Mutating a minibinder against a DjlA domain protein

The target is the co-chaperone DjlA N-terminal domain-containing protein from Alphaproteobacteria: MPDRTTLSPEDALVAIMVAVSVSDEAIQTSELVKIHGLVNNLPVFADYDADHLKTMATLVFDLFEEEDGLDALFGLVEQALPDRLYETAYALACDVAAADGRLDQIELRFLMELRYALDIDRLAAAAIERGARARHMTL

The starting binder, 77 residues long, is: HKKKDDDDDENSKDAIFKKFRSASPDTKRLIKEGFILFLDLLQKYGTSAESIKIITNAFNPIFPFLLDEVKARDAAQ

All structures and binding changes here come from computational prediction, and none is measured.

(1) Problem: What is the expected effect of F20N+F38D on binding? Solution: It is expected to diminish binding greatly. In the starting binder, F20 on helix 1 rests against target F61 and F64, and F38 on helix 2 against target T29, L32 and V33. The mutant has no reliable placement on the target. Putting an amide and a charge on these largely nonpolar patches is probably costly, though we cannot divide the blame. The starting binder remains the working design.

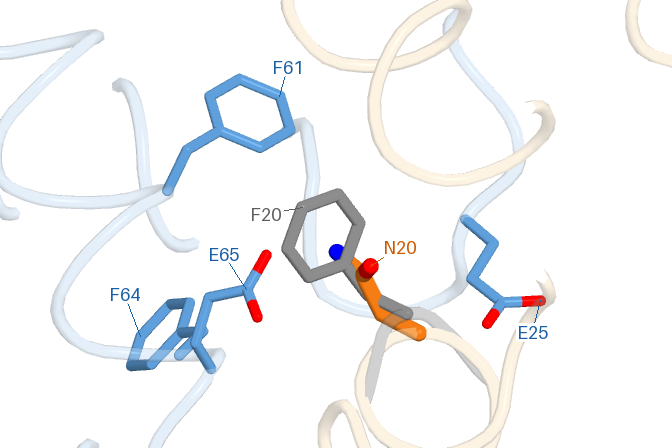
F20N with target E25, F61, F64 and E65; in the close-ups, old side chains are gray, new ones orange and target residues blue. Here and below, any dashes link polar atoms that lie close in one sampled model; the text counts only contacts that most of the models share.

(2) Problem: Characterise the binding outcome of D40N. Solution: Predicted binding is impaired. Binder D40, on helix 2, forms a salt bridge with target K54. Asparagine is nearly the same shape and still touches that lysine, but it is neutral and the bridge disappears. We infer that the charge matters, so D40 stays.

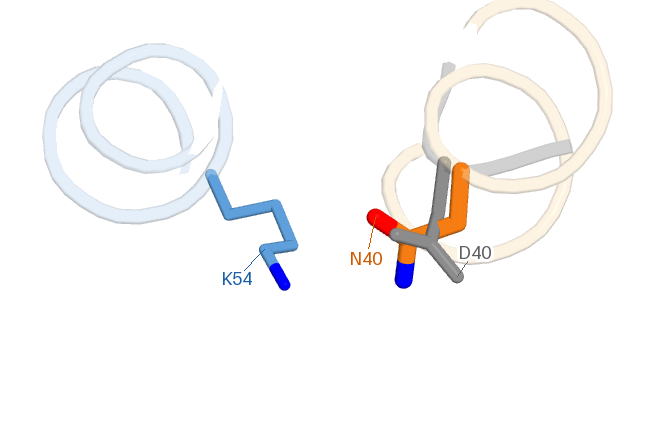
D40N with target K54.

(3) Problem: In what direction, if any, would G46L move binding? Solution: Sharply downward, by prediction. Binder G46, in the loop after helix 2, hydrogen bonds through its backbone to target H36. With leucine there, the model cannot settle on a binding arrangement. Glycine allows backbone angles and close approaches that other residues resist, and this loop may need that freedom. We keep it.

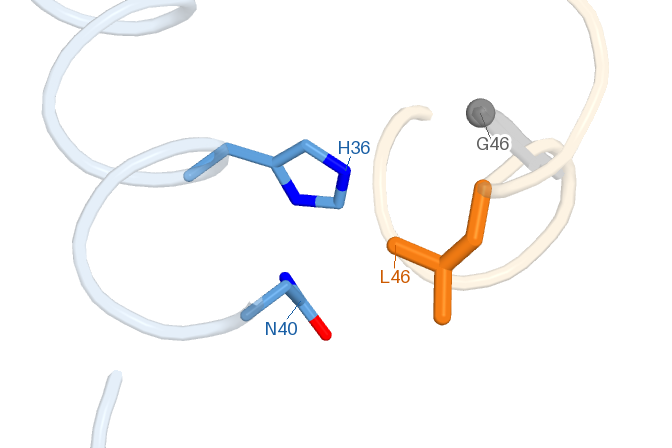
G46L with target H36 and N40.

(4) Problem: Does F38Y+L42Q impair binding or improve it? Solution: It is predicted to impair it. On binder helix 2, F38 covers target T29, L32 and V33, and L42 covers target V33 and H36. The new tyrosine retains only target L32, and the glutamine merely grazes target H36. Neither reaches target V33, which suggests that this patch suits nonpolar side chains better. Both mutations are dropped.

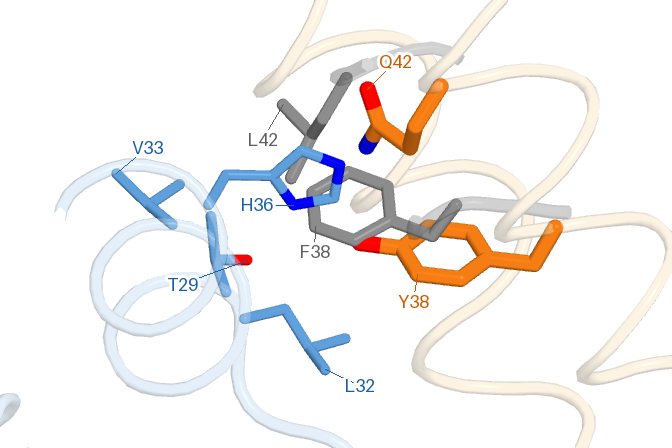
F38Y+L42Q with target T29, L32, V33 and H36.

(5) Problem: Would I16Y likely loosen or tighten the binder's hold? Solution: The modelled hold loosens. Binder I16, on helix 1, lies against target R109 and F110. Tyrosine keeps these, extends to target L70, I106 and E113, and hydrogen bonds to the backbone of target R109 and F110. Those gains do not explain the decline, and they warn us that a wider footprint need not make a better design. Isoleucine stays.

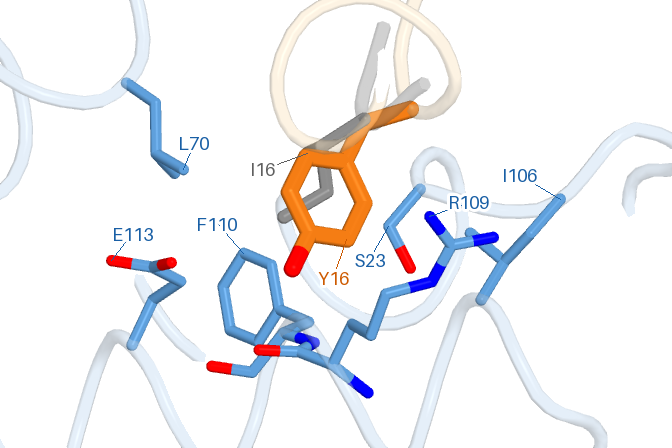
I16Y with target S23, L70, I106, R109, F110 and E113.

(6) Problem: Is the L42A variant a stronger or weaker binder than the working design? Solution: Much weaker, in the prediction. Binder L42 spans target V33 and H36, whereas alanine reaches only the histidine. Nearby, binder L39 leaves target L32, and binder Q43 loses its hydrogen bonds to target H36 and N40. Leucine's bulk appears both to cover the valine and to seat this end of helix 2, so we retain it.

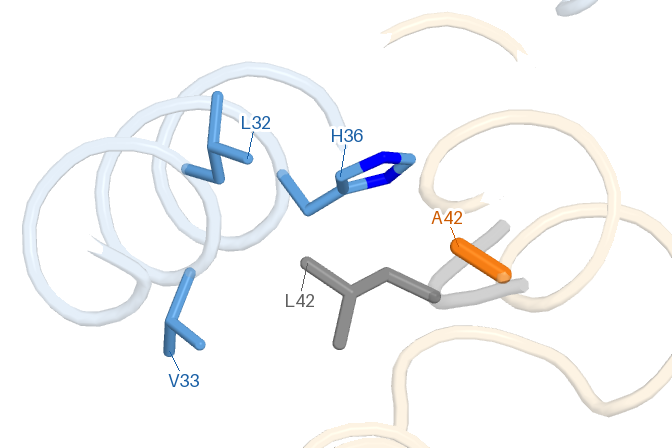
L42A with target L32, V33 and H36.

(7) Problem: What should we expect F38T+Q43S to do to binding? Solution: It is expected to reduce binding greatly. Threonine keeps the contact of binder F38 with target L32 but gives up target T29 and V33. Binder Q43, late in helix 2, hydrogen bonds to target H36 and N40 and touches target A50 and L53, while serine only brushes target H36 and A50. Both replacements seem too short, though their separate costs are unknown. Neither is kept.

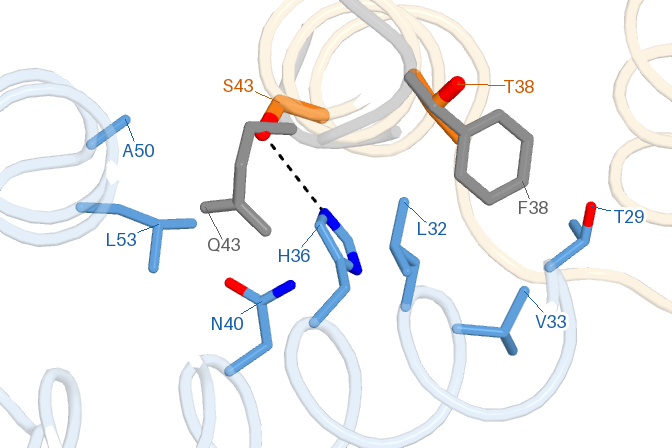
F38T+Q43S with target T29, L32, V33, H36, N40, A50 and L53.

(8) Problem: How would you characterise binding after K13I+I52V? Solution: It is predicted to be impaired. On binder helix 1, isoleucine preserves the contacts of K13 with target L70 and E113 but cannot form its salt bridge to target D71. On helix 3, shortening binder I52 to valine preserves contact with target V33 but loses target H36. Either loss could account for the result, and the working design stands.

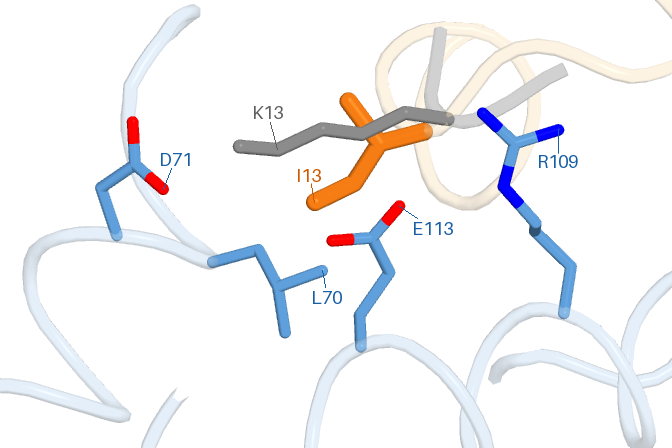
K13I with target L70, D71, R109 and E113.

(9) Problem: Which way, if at all, would I31T+F35W move binding? Solution: Steeply downward, the model predicts. On binder helix 2, I31 touches target E25 and F61, while F35 nestles among target V18, S21, V22, I27, L32, A57 and F61. The mutant yields no trustworthy complex. Tryptophan may overfill that pocket, or threonine may cover target F61 poorly, and this design cannot tell us which. We discard both.

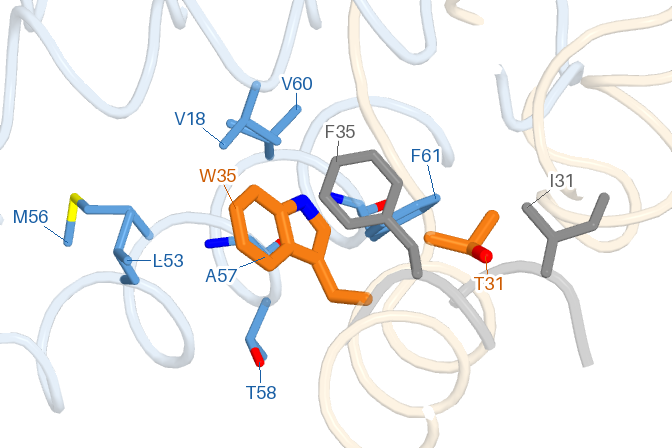
I31T+F35W laid onto the working design's pose, with target V18, L53, M56, A57, T58, V60 and F61.

(10) Problem: Does K71R help or harm binding? Solution: It harms predicted binding. Binder K71, on helix 3, makes a salt bridge with target E25. Arginine is also positive, yet it hardly meets that glutamate. Its longer side chain and broad, flat tip apparently fit less well, so matching the charge is not enough. Lysine stays.

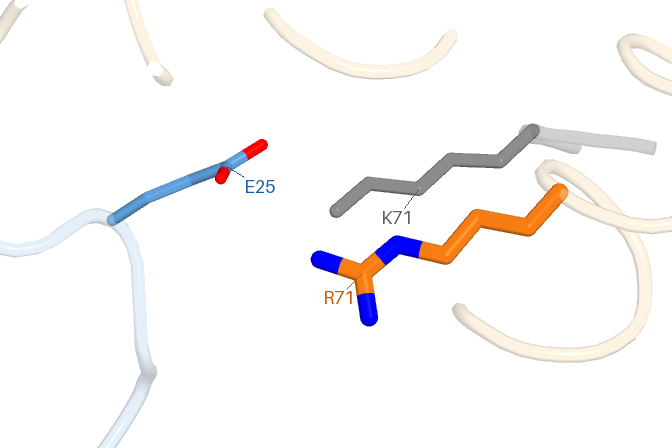
K71R with target E25.

(11) Problem: Would the binder's hold likely slacken or firm up with I52L? Solution: It is predicted to slacken. Leucine, like valine earlier, touches target V33 but misses target H36, whereas binder I52 reaches both. The backbone bond from binder G46 to that histidine also goes. Leucine and isoleucine are isomers, so the position of the branch is the likely difference. We keep I52.

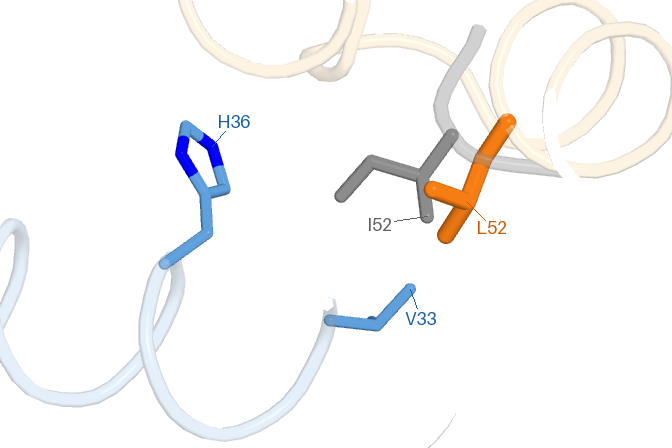
I52L with target V33 and H36.

(12) Problem: Is the L42F variant stronger or weaker than the working design? Solution: It is computed to bind more weakly. The ring keeps leucine's contacts with target V33 and H36 and adds target L32. However, binder F38 loses target V33, and binder Q43 loses its hydrogen bonds to target H36 and N40. With alanine and glutamine in mind, we infer that position 42 suits a medium-sized nonpolar residue that leaves its neighbours in place. Leucine remains.

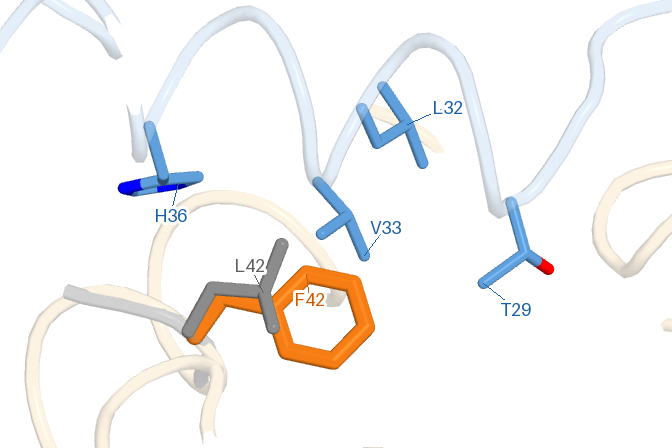
L42F with target T29, L32, V33 and H36.

(13) Problem: In brief, what is the expected effect of K13Y? Solution: It is expected to diminish binding. Tyrosine still lies against target L70 and E113, but it replaces the salt bridge from binder K13 to target D71 with a hydrogen bond. Isoleucine also removed this charge, so both designs are consistent with the acidic site preferring a positive partner. K13 is retained.

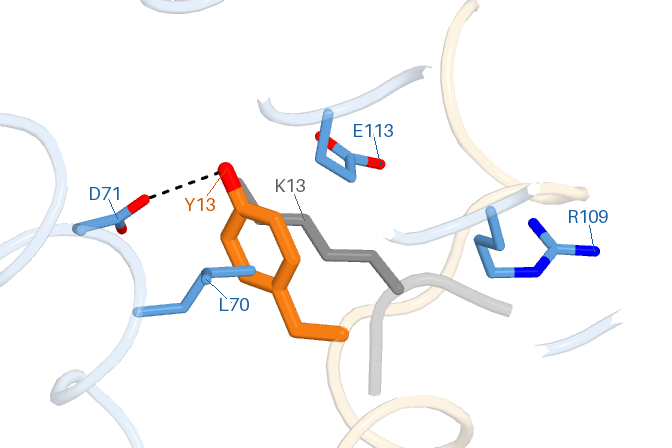
K13Y with target L70, D71, R109 and E113.

(14) Problem: Characterise the effect of F63Y on binding. Solution: Predicted binding is improved. Binder F63, on helix 3, rests on target I27, and tyrosine does the same. Elsewhere, binder K28 gains contact with target E65, and binder K44 moves away from the like charge of target K54. The added hydroxyl may suit the polar backbone of the loop carrying target I27, but the contacts offer no clear explanation. This becomes the working design.

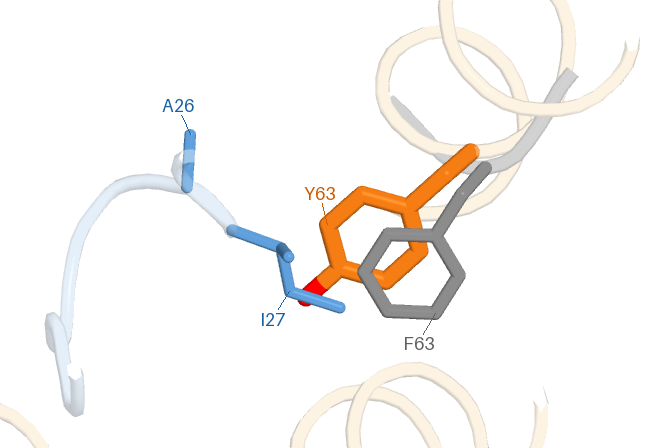
F63Y with target A26 and I27.

(15) Problem: In what direction, if any, would A23R+F35T move binding? Solution: Upward, by prediction. Binder A23, in the loop after helix 1, has no lasting contact with the target, whereas arginine forms salt bridges with target D24 and E25. Threonine gives up most of the pocket occupied by binder F35, retaining target L32 and F61. Binder R21 also gains a hydrogen bond to the backbone of target E66. The new charge pairing may outweigh the lost packing, or the smaller residue may let the helix settle better; neither mutation is tested alone. Both join F63Y in the working design.

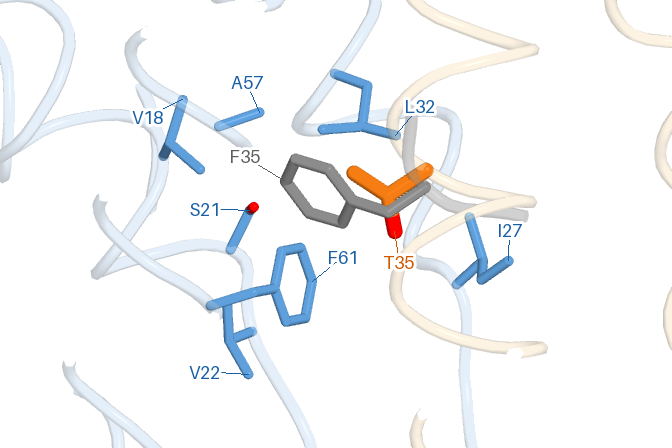
F35T with target V18, S21, V22, I27, L32, A57 and F61.

(16) Problem: Does T56I+L67Y impair or improve binding? Solution: It is predicted to impair it severely. On binder helix 3, T56 only skims target T29 and V33, and isoleucine makes firmer contact with the valine. Binder L67 rests against target E25, but tyrosine finds no stable partner. Binder R23 also loses its bridge to target D24, and binder R21 its bond to the backbone of target E66. Disturbance around the target's acidic loops may be responsible, though we cannot assign it to either mutation. Both are dropped.

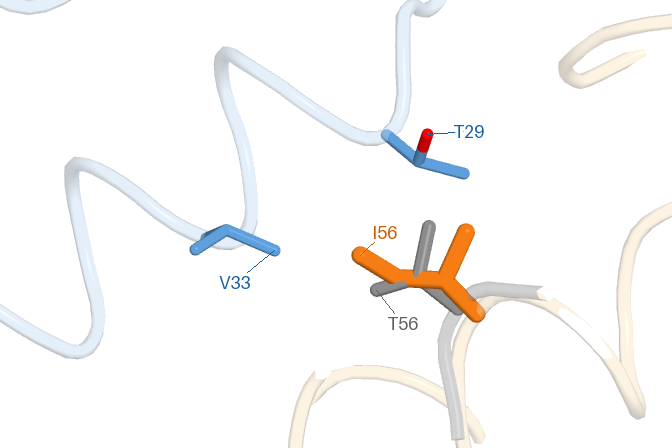
T56I with target T29 and V33.

The best design carries A23R+F35T+F63Y and is predicted, with a confidently modelled interface, to bind far better than the start: HKKKDDDDDENSKDAIFKKFRSRSPDTKRLIKEGTILFLDLLQKYGTSAESIKIITNAFNPIYPFLLDEVKARDAAQ

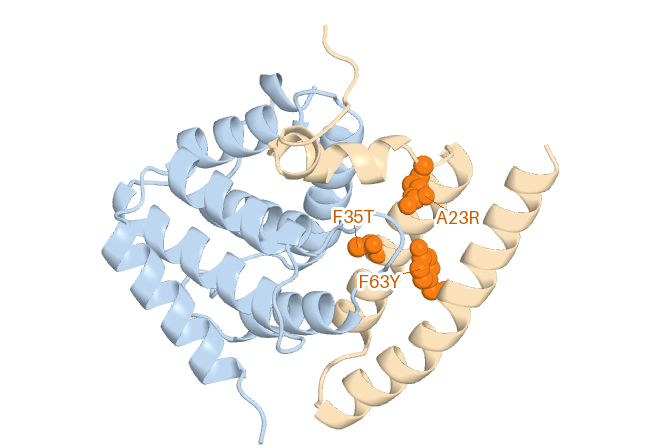
The whole final complex, with the target pale blue, the binder pale orange and the side chains that differ from the start as orange spheres.

What does this target want from a binder? The predictions favor nonpolar side chains of well-matched shape: binder F38, L42 and I52 over the target helix bearing T29, L32, V33 and H36, binder F20 and I31 against target F61, and binder I16 beside target F110. They favor glycine at binder position 46 and tyrosine at 63, which in the final complex also hydrogen bonds to the backbone of target E25. Binder position 35 needs no large ring, at least when R23 is present.

Around this packing, the predictions favor complementary charges: binder K13 with target D71, binder D40 with target K54, binder K71 with target E25, and binder R23 with target D24 and E25. They argue against neutralising the charges at binder positions 13 and 40, making the packing at 20, 38 and 42 polar, or enlarging 16 and 42 simply to touch more surface. Even swaps as conservative as I52L and K71R lower predicted binding.